The target was UPF0147 protein LS215_1454 from Saccharolobus islandicus.

Target sequence: MSMPYDNEAKIKQAVILLQKIVNDTSVPRNIRRAATDAIRNLQDLGLSPAVRAANAIGILEDISQDPNMPTHARISIWNVVSILETVKD

Starting binder sequence: SLEEFRRRLEGFRIELQAGVDRAKALAASGKDEEAFRRTVAELRRTWEAYVEARRERKAYREEQRRLQ

Computed backbone of the complex, before any changes:
Amino acid sequence: MSMPYDNEAKIKQAVILLQKIVNDTSVPRNIRRAATDAIRNLQDLGLSPAVRAANAIGILEDISQDPNMPTHARISIWNVVSILETVKD
Amino acid sequence: SLEEFRRRLEGFRIELQAGVDRAKALAASGKDEEAFRRTVAELRRTWEAYVEARRERKAYREEQRRLQ
């Protein structure tokens, strides 16, 4: 049964979206690396879901300052953050 | 207060989600490049306000820990 507050489902959705960035060769390498780092944080089972989400958001907000980020990657990152903000302990 | 920050961040989240949905729909249609650019520009402003609010909450939490 899927619940609106299923944290692990939301994290899995965020990882799927971020993996698309990682695999997109039109996205600059430093941005793809940040997406990889965000995924690693989201999958750190030693931390609660909310802490994992917050750490990933921090990485994504830092890289969003890069003026070379393509518009489609930027929108994807904003999408990921809007999902991750709903992850609560 | 932390409750005030929570309300602000939830407001920005709702705006961000709505803007992303709108931008994706405009991109998929391909019919109104100006509307797409305006939507992305609005999203950038919302995003910047959201980032600032997160920084303020972080600073507030750190100050509370030092005082307690």

None of these binders was made or assayed; all structures and outcomes are computed predictions.

## Variant 1

When p.Arg44Gly and p.Trp47Phe were introduced into the binder, the predicted complex was about as tight as before. Both swaps lay in helix 2. Gly44 removed a positive charge near target Arg74 but gave up most of the packing against target Trp78. Phe47 kept the tryptophan's contacts with target Glu61, Ser64, Trp78 and Val81, without its hydrogen bond to Ser64. Gains and losses may have cancelled. The starting design remained the parent, the best design so far and the basis of the next variant.

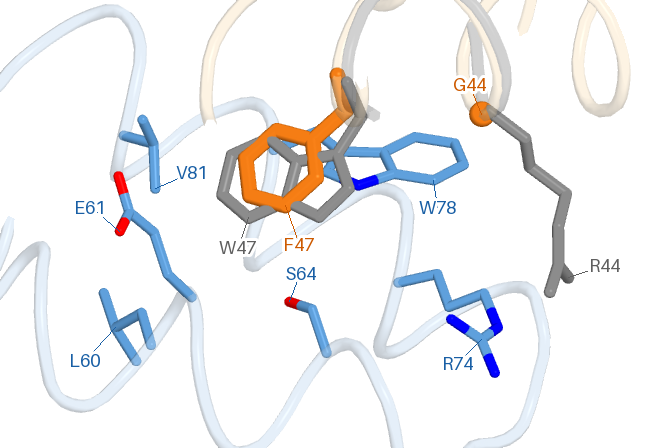
p.Trp47Phe and p.Arg44Gly near target Glu61, Arg74 and Trp78, with old side chains gray, new ones orange and target residues blue. The close-ups each come from a single predicted structure, whose polar contacts are dashed; the discussion ignores those that don't recur across predictions.

## Variant 2

Combining p.Gly11Ile, p.Val20Ile, p.Arg44Gly and p.Tyr50Arg was predicted to be a large setback. In binder helix 1, position 11 stayed off the interface and Ile20 kept the valine's contacts. In helix 2, Arg50 formed salt bridges with target Glu61 and Glu85 but lost the tyrosine's packing against target Ile57 and Val81. Binder Arg13 and Leu16 also lost contacts. Charge pairing may have been a poor substitute for covering that nonpolar patch, although no swap was isolated.

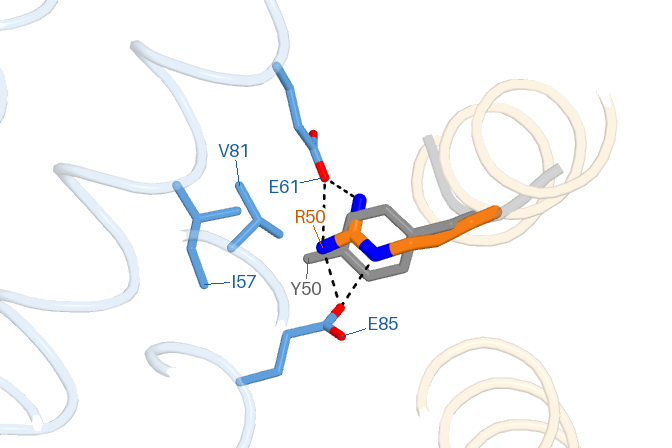
p.Tyr50Arg beside target Ile57, Glu61, Val81 and Glu85.

## Variant 3

Predicted binding with p.Arg44Gly and p.Tyr50Gln worsened. Binder Gln50 only grazed target Val81 and Glu85, reproducing neither the tyrosine's packing nor its hydrogen bond to Glu85. Binder Gly44 again left little contact with target Trp78. A new hydrogen bond from binder Gln17 to target Asn79 apparently did not make up for the thinner interface.

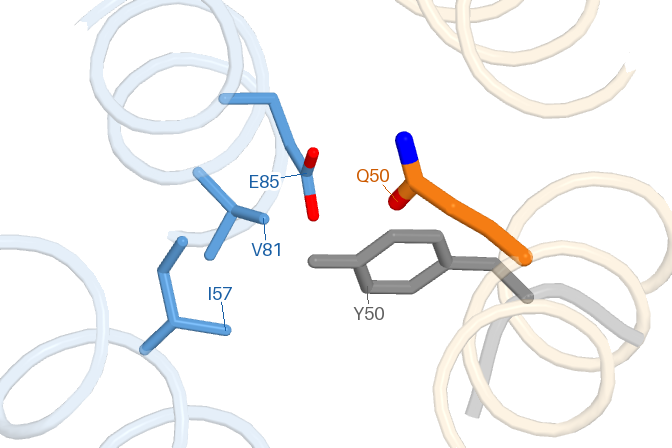
p.Tyr50Gln with target Ile57, Val81 and Glu85.

## Variant 4

Together, p.Arg13Gln, p.Val20Thr, p.Leu43Tyr and p.Trp47Met seemed to diminish predicted affinity sharply. The binder could not be placed reliably, so its new contacts were unknown. In the parent, Arg13 lay against target Ser82, Glu85 and Thr86, while the other three residues all met target Trp78. Changing size and polarity around that ring may have disrupted its fit between the binder's helices.

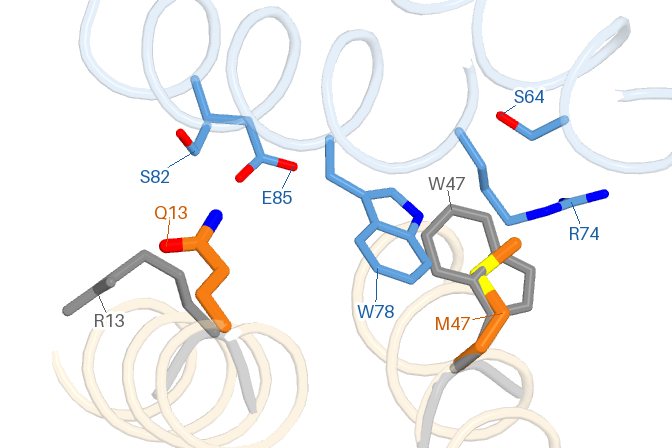
p.Trp47Met and p.Arg13Gln with target Trp78, Ser82 and Glu85, the parent overlaid on the new pose.

## Variant 5

Swapped into the parent, p.Arg44Gln, p.Trp47Val, p.Arg54Gly and p.Arg55Asn severely impaired modelled binding. No dependable pose emerged. The set removed both the broad aromatic surface of binder Trp47 and the salt bridges from binder Arg54 to target Glu61 and Glu85. Either loss could have mattered, whereas binder Arg55 had only brushed target Gln65.

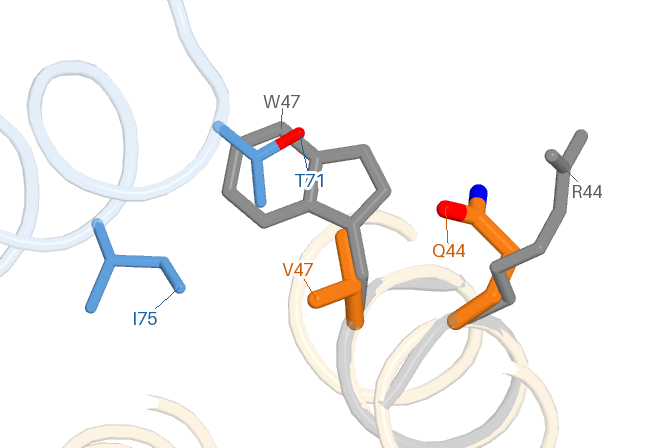
p.Trp47Val and p.Arg44Gln with target Thr71 and Ile75, the parent superposed on the new pose.

## Variant 6

In the variant carrying p.Glu33Pro, p.Arg44Gly, p.Trp47Phe and p.Tyr50Ala, predicted engagement with the target faded markedly. Binder Ala50 no longer reached target Ile57, Val81 or Glu85, and binder Leu16 lost target Trp78. Comparison with variant 1 pointed to the added swaps at positions 33 and 50. The missing tyrosine ring was a plausible cause, but Pro33, though outside the interface, could have altered helix 2.

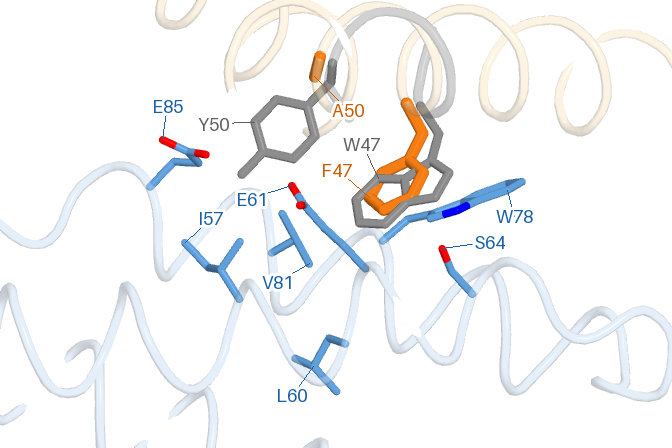
p.Trp47Phe and p.Tyr50Ala among target Ile57, Glu61, Trp78, Val81 and Glu85.

## Variant 7

When p.Val20Phe was introduced, the modelled complex was tighter. The larger side chain on helix 1 retained contact with target Trp78 and Asn79 and extended to target Ile75, probably burying more nonpolar surface. Other contacts shifted: binder Leu43 replaced Phe36 against target Ile75, and binder Leu16 lost target Trp78. This variant became the parent.

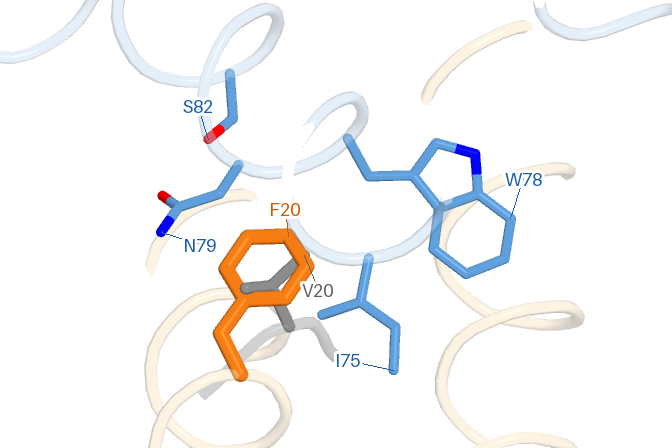
p.Val20Phe next to target Ile75, Trp78, Asn79 and Ser82.

## Variant 8

The single swap p.Trp47Met was likely a major setback for predicted binding. In this parent, Trp47 rested against target Trp78 and Val81; with methionine, the binder had no reliable placement. Methionine is hydrophobic but narrow and flexible, which suggested that the site needed a broad, rigid ring as well as nonpolar character.

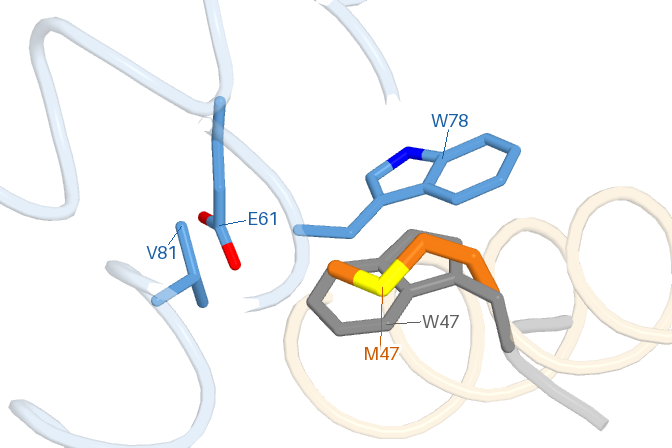
p.Trp47Met with target Glu61, Trp78 and Val81.

## Variant 9

Computed binding with p.Phe20Val, p.Leu43Ala, p.Val51Ser and p.Arg57Lys improved. Binder position 20 returned to valine, and both it and Ala43 gave up target Ile75 while staying against target Trp78. Binder Leu16 regained that tryptophan, and binder Gln17 formed a hydrogen bond to target Asn79. Along helix 2, Ser51 lightly touched target Glu61, while Lys57 shed both the arginine's salt bridge to target Glu85 and its proximity to the like-charged target Lys88.

The smaller residue at position 43 may have let helix 1 settle against the target, but the contributions could not be separated. All four swaps passed into the new parent.

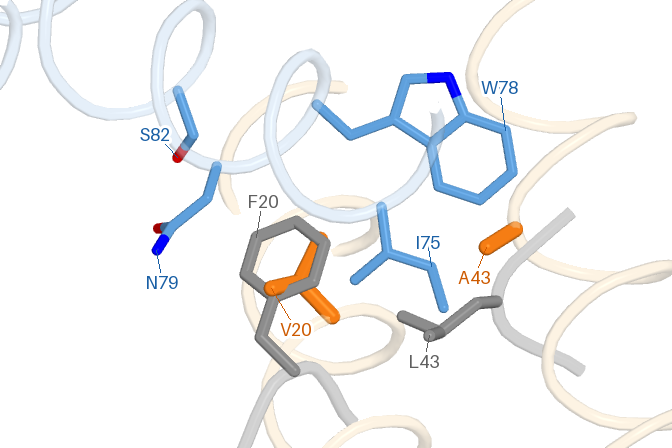
p.Phe20Val and p.Leu43Ala around target Ile75, Trp78 and Asn79.

## Variant 10

Alone, p.Arg44Gly seemed to leave predicted affinity intact. Binder Arg44 had packed against target Arg74 and Trp78, at the cost of bringing two positive charges together. Glycine removed the repulsion and nearly all the packing, plausibly an even trade. The parent kept Arg44.

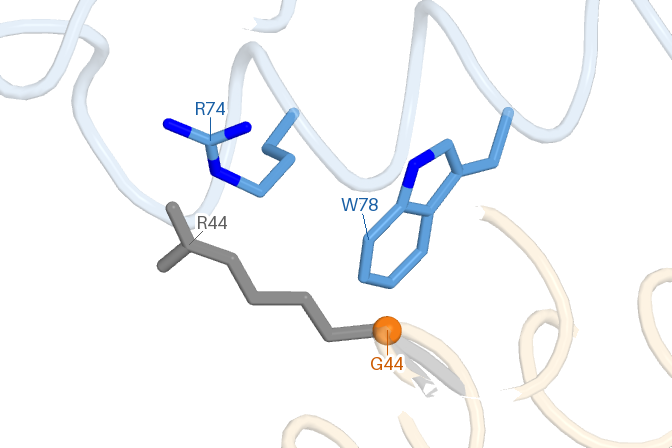
p.Arg44Gly opposite target Arg74 and Trp78.

## Variant 11

Swapped into the parent, p.Ala43Ile and p.Trp47Met greatly impaired predicted binding. Both new residues still met target Trp78, but Met47 lost target Ser64, and binder Gln17 lost its hydrogen bonds to target Asn79 and Ser82. Added packing by binder Leu16 and Ala23 did not compensate. Methionine had already fared poorly alone, and the bulkier Ile43 may also have displaced helix 1.

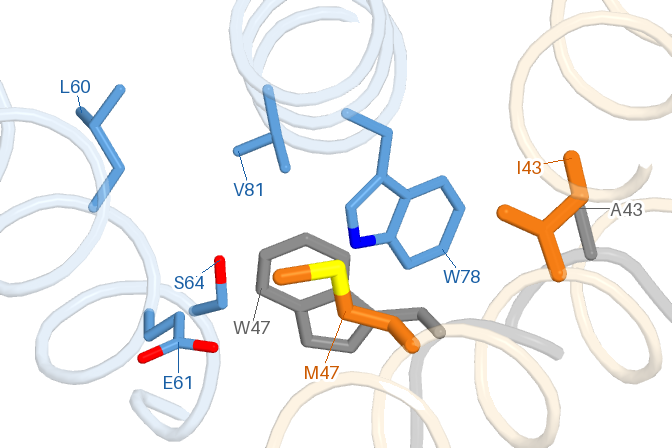
p.Trp47Met and p.Ala43Ile near target Glu61, Ser64, Trp78 and Val81.

## Variant 12

With p.Arg44Gly and p.Tyr50Ala, the variant's modelled engagement remained steady. Binder Ala50 lost the tyrosine's packing against target Val81 and Glu85 and its hydrogen bond to the latter, while binder Arg54 gained a salt bridge to that glutamate. This may have offset the loss. In the starting design, where variants lacking Tyr50 fared worse, the bridge already existed and could offer nothing new. The parent was retained.

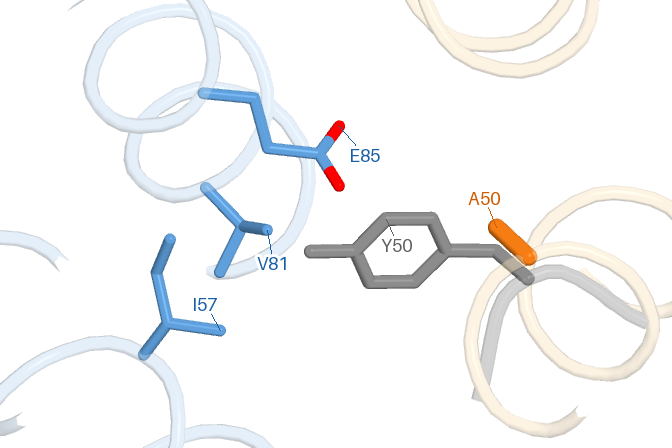
p.Tyr50Ala facing target Ile57, Val81 and Glu85.

## Variant 13

When p.Leu16Met and p.Trp47Leu were introduced, the predicted complex was far weaker. Both original residues had flanked target Trp78, and the variant yielded no trustworthy pose. The result fitted a need for an aromatic ring at binder position 47, although an effect of Met16 could not be excluded.

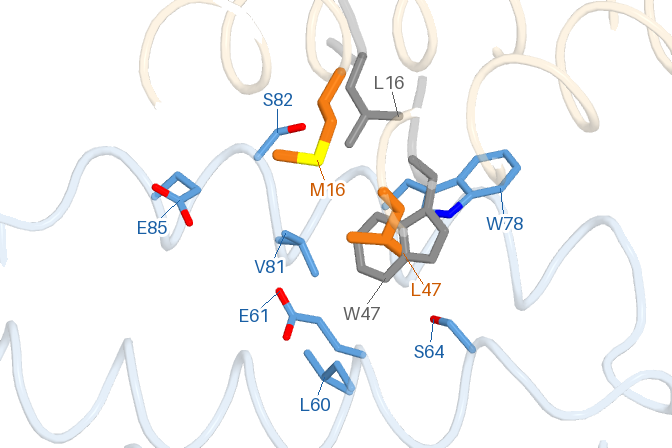
p.Trp47Leu and p.Leu16Met with target Glu61, Trp78, Val81 and Ser82.

## Variant 14

The set p.Leu9His, p.Val20Ser, p.Val40Leu and p.Trp47Tyr was computed to be a severe setback. The binding geometry became uncertain. Binder Leu9 had been peripheral, but Val20, Val40 and Trp47 had all contacted target Trp78. A polar serine, a larger leucine or a tyrosine hydroxyl lacking a partner could each have disturbed that packing. An aromatic residue at position 47 was evidently not sufficient.

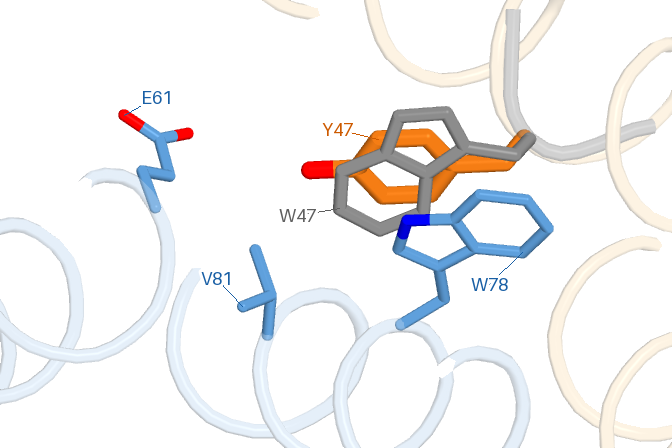
p.Trp47Tyr with target Glu61, Trp78 and Val81, the parent overlaid on the new pose.

## Variant 15

Predicted binding with p.Lys24Leu, p.Glu33Pro, p.Trp47Phe and p.Tyr50Ala held. Binder Leu24 lay against target Ile75 as the lysine had, Pro33 stayed clear of the target, and Phe47 preserved the tryptophan's packing partners. As in variant 12, binder Arg54 picked up a salt bridge to target Glu85 when Tyr50 was removed. Three of these swaps had appeared in variant 6, so their cost apparently depended on the surrounding sequence. The parent was unchanged.

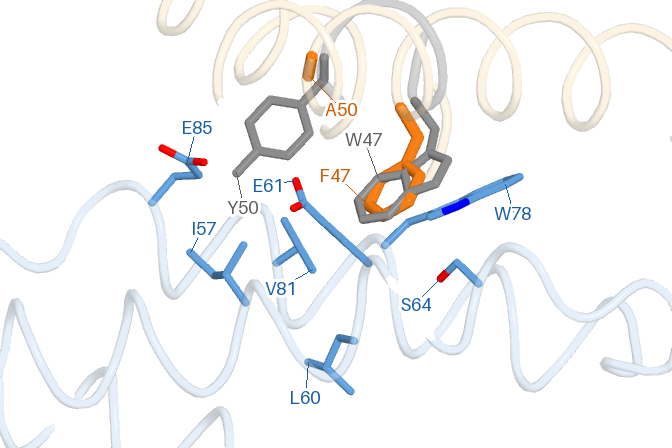
p.Trp47Phe and p.Tyr50Ala beside target Glu61, Ser64, Trp78, Val81 and Glu85.

## Variant 16

The swap p.Gln17Leu seemed to diminish computed affinity. On binder helix 1, Gln17 had formed hydrogen bonds with target Asn79 and Ser82. Leucine still packed against the serine but had no amide with which to make either bond. Since this was the only swap, the loss most likely reflected those polar interactions.

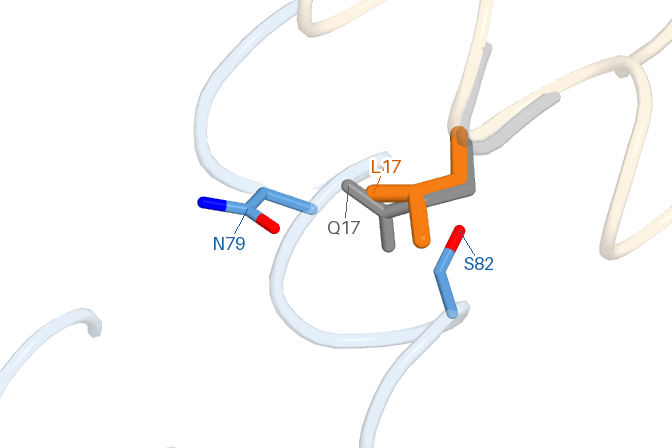
p.Gln17Leu alongside target Asn79 and Ser82.

## Variant 17

Swapped into the parent, p.Arg44Gly and p.Trp47Phe slightly boosted predicted binding. Binder Gly44 removed the like charge near target Arg74, and Phe47 maintained packing against target Glu61, Ser64, Trp78 and Val81. The same pair had been neutral in variant 1, where Trp47 had a hydrogen bond to target Ser64 to lose; here it had none. That might account for the small difference, though no new contact explained a gain. Both swaps were carried into the new parent.

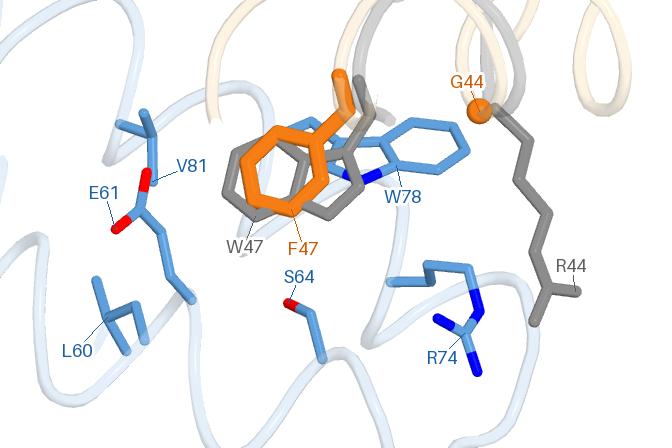
p.Trp47Phe and p.Arg44Gly with target Glu61, Ser64, Arg74, Trp78 and Val81.

## Variant 18

With p.Phe47Tyr, p.Tyr50Leu, p.Ser51Lys and p.Arg54Ile, the variant's predicted engagement faded steeply. Its pose was too uncertain to interpret. In the parent, Tyr50 had donated a hydrogen bond to target Glu85, while Ser51 and Arg54 held target Glu61 through a hydrogen bond and a salt bridge, respectively. The swaps probably dismantled this network, and the added hydroxyl at position 47 may have contributed.

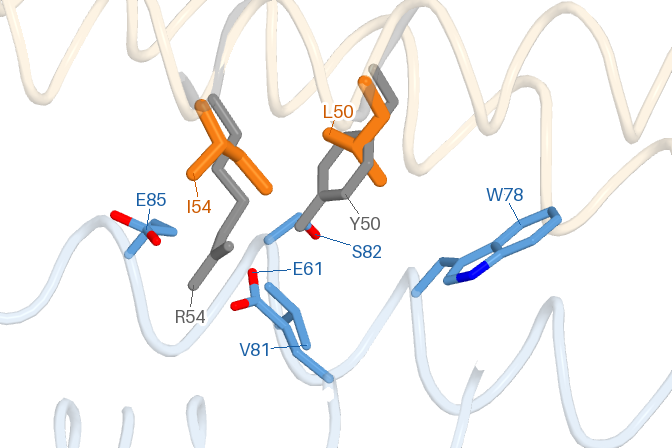
p.Arg54Ile and p.Tyr50Leu with target Glu61, Val81 and Glu85, the parent superposed on the new pose.

## Variant 19

When p.Gln17Asn and p.Val40Ser were introduced, the modelled complex was much weaker. Binder Asn17, one methylene shorter than glutamine, only skimmed target Asn79 and Ser82 and made neither hydrogen bond. Binder Ser40 lost the valine's close packing against target Thr71 and Trp78, and binder Arg13 lost its hydrogen bond to target Ser82. Shorter reach and reduced nonpolar contact may both have counted.

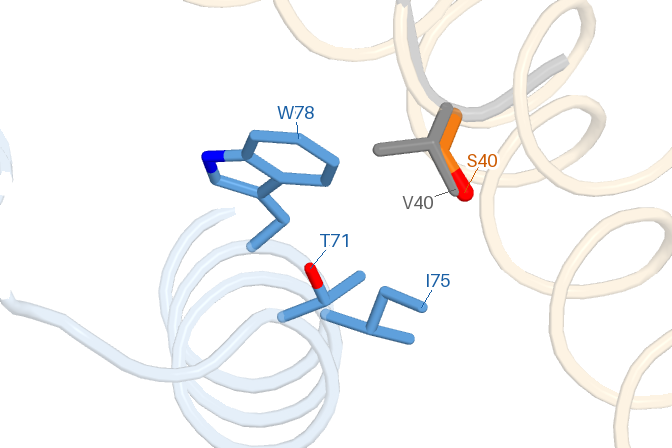
p.Val40Ser near target Thr71, Ile75 and Trp78.

## Final design and target preferences

Variant 17 was the best overall and was predicted to bind far better than the starting design. It differed from the start by p.Leu43Ala, p.Arg44Gly, p.Trp47Phe, p.Val51Ser and p.Arg57Lys.

Final binder sequence: SLEEFRRRLEGFRIELQAGVDRAKALAASGKDEEAFRRTVAEAGRTFEAYSEARREKKAYREEQRRLQ

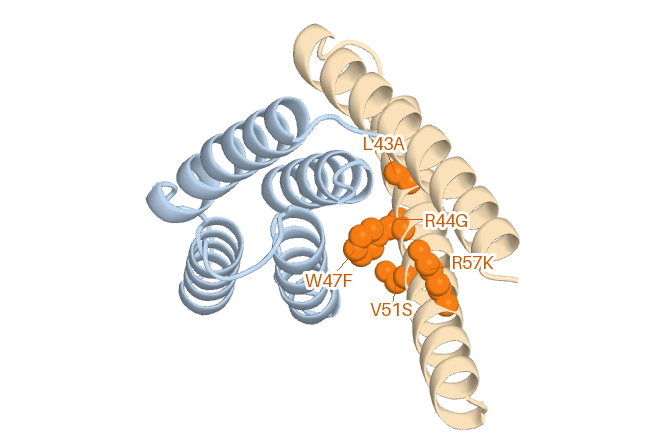
The final complex, with the target pale blue, the binder pale orange and side chains differing from the start as orange spheres.

The predictions favored a nonpolar cradle for target Trp78, built from binder Leu16, Val20, Val40, Ala43 and a phenylalanine or tryptophan at position 47. Binder Phe36 and Lys24 extended the packing to target Ile75. Phenylalanine at position 20 helped alongside Leu43, but the best design paired the smaller Val20 and Ala43.

Around this core, the predictions favored polar side chains long enough to reach their partners: binder Gln17 for target Asn79 and Ser82, binder Arg13 for target Ser82, and binder Arg54, assisted by Ser51, for target Glu61. Of these, only Gln17 was tested by a single swap. Binder Tyr50 covered target Val81 and Glu85 but appeared dispensable when Arg54 gained a bridge to that glutamate. Position 44, facing target Arg74, needed no side chain.

The predictions disfavored methionine at binder position 47 and leucine at position 17. With less certainty, because they appeared only in combinations, they also argued against leucine, valine or tyrosine at 47, a shorter amide at 17, small polar residues at 20 or 40, and removal of Arg54.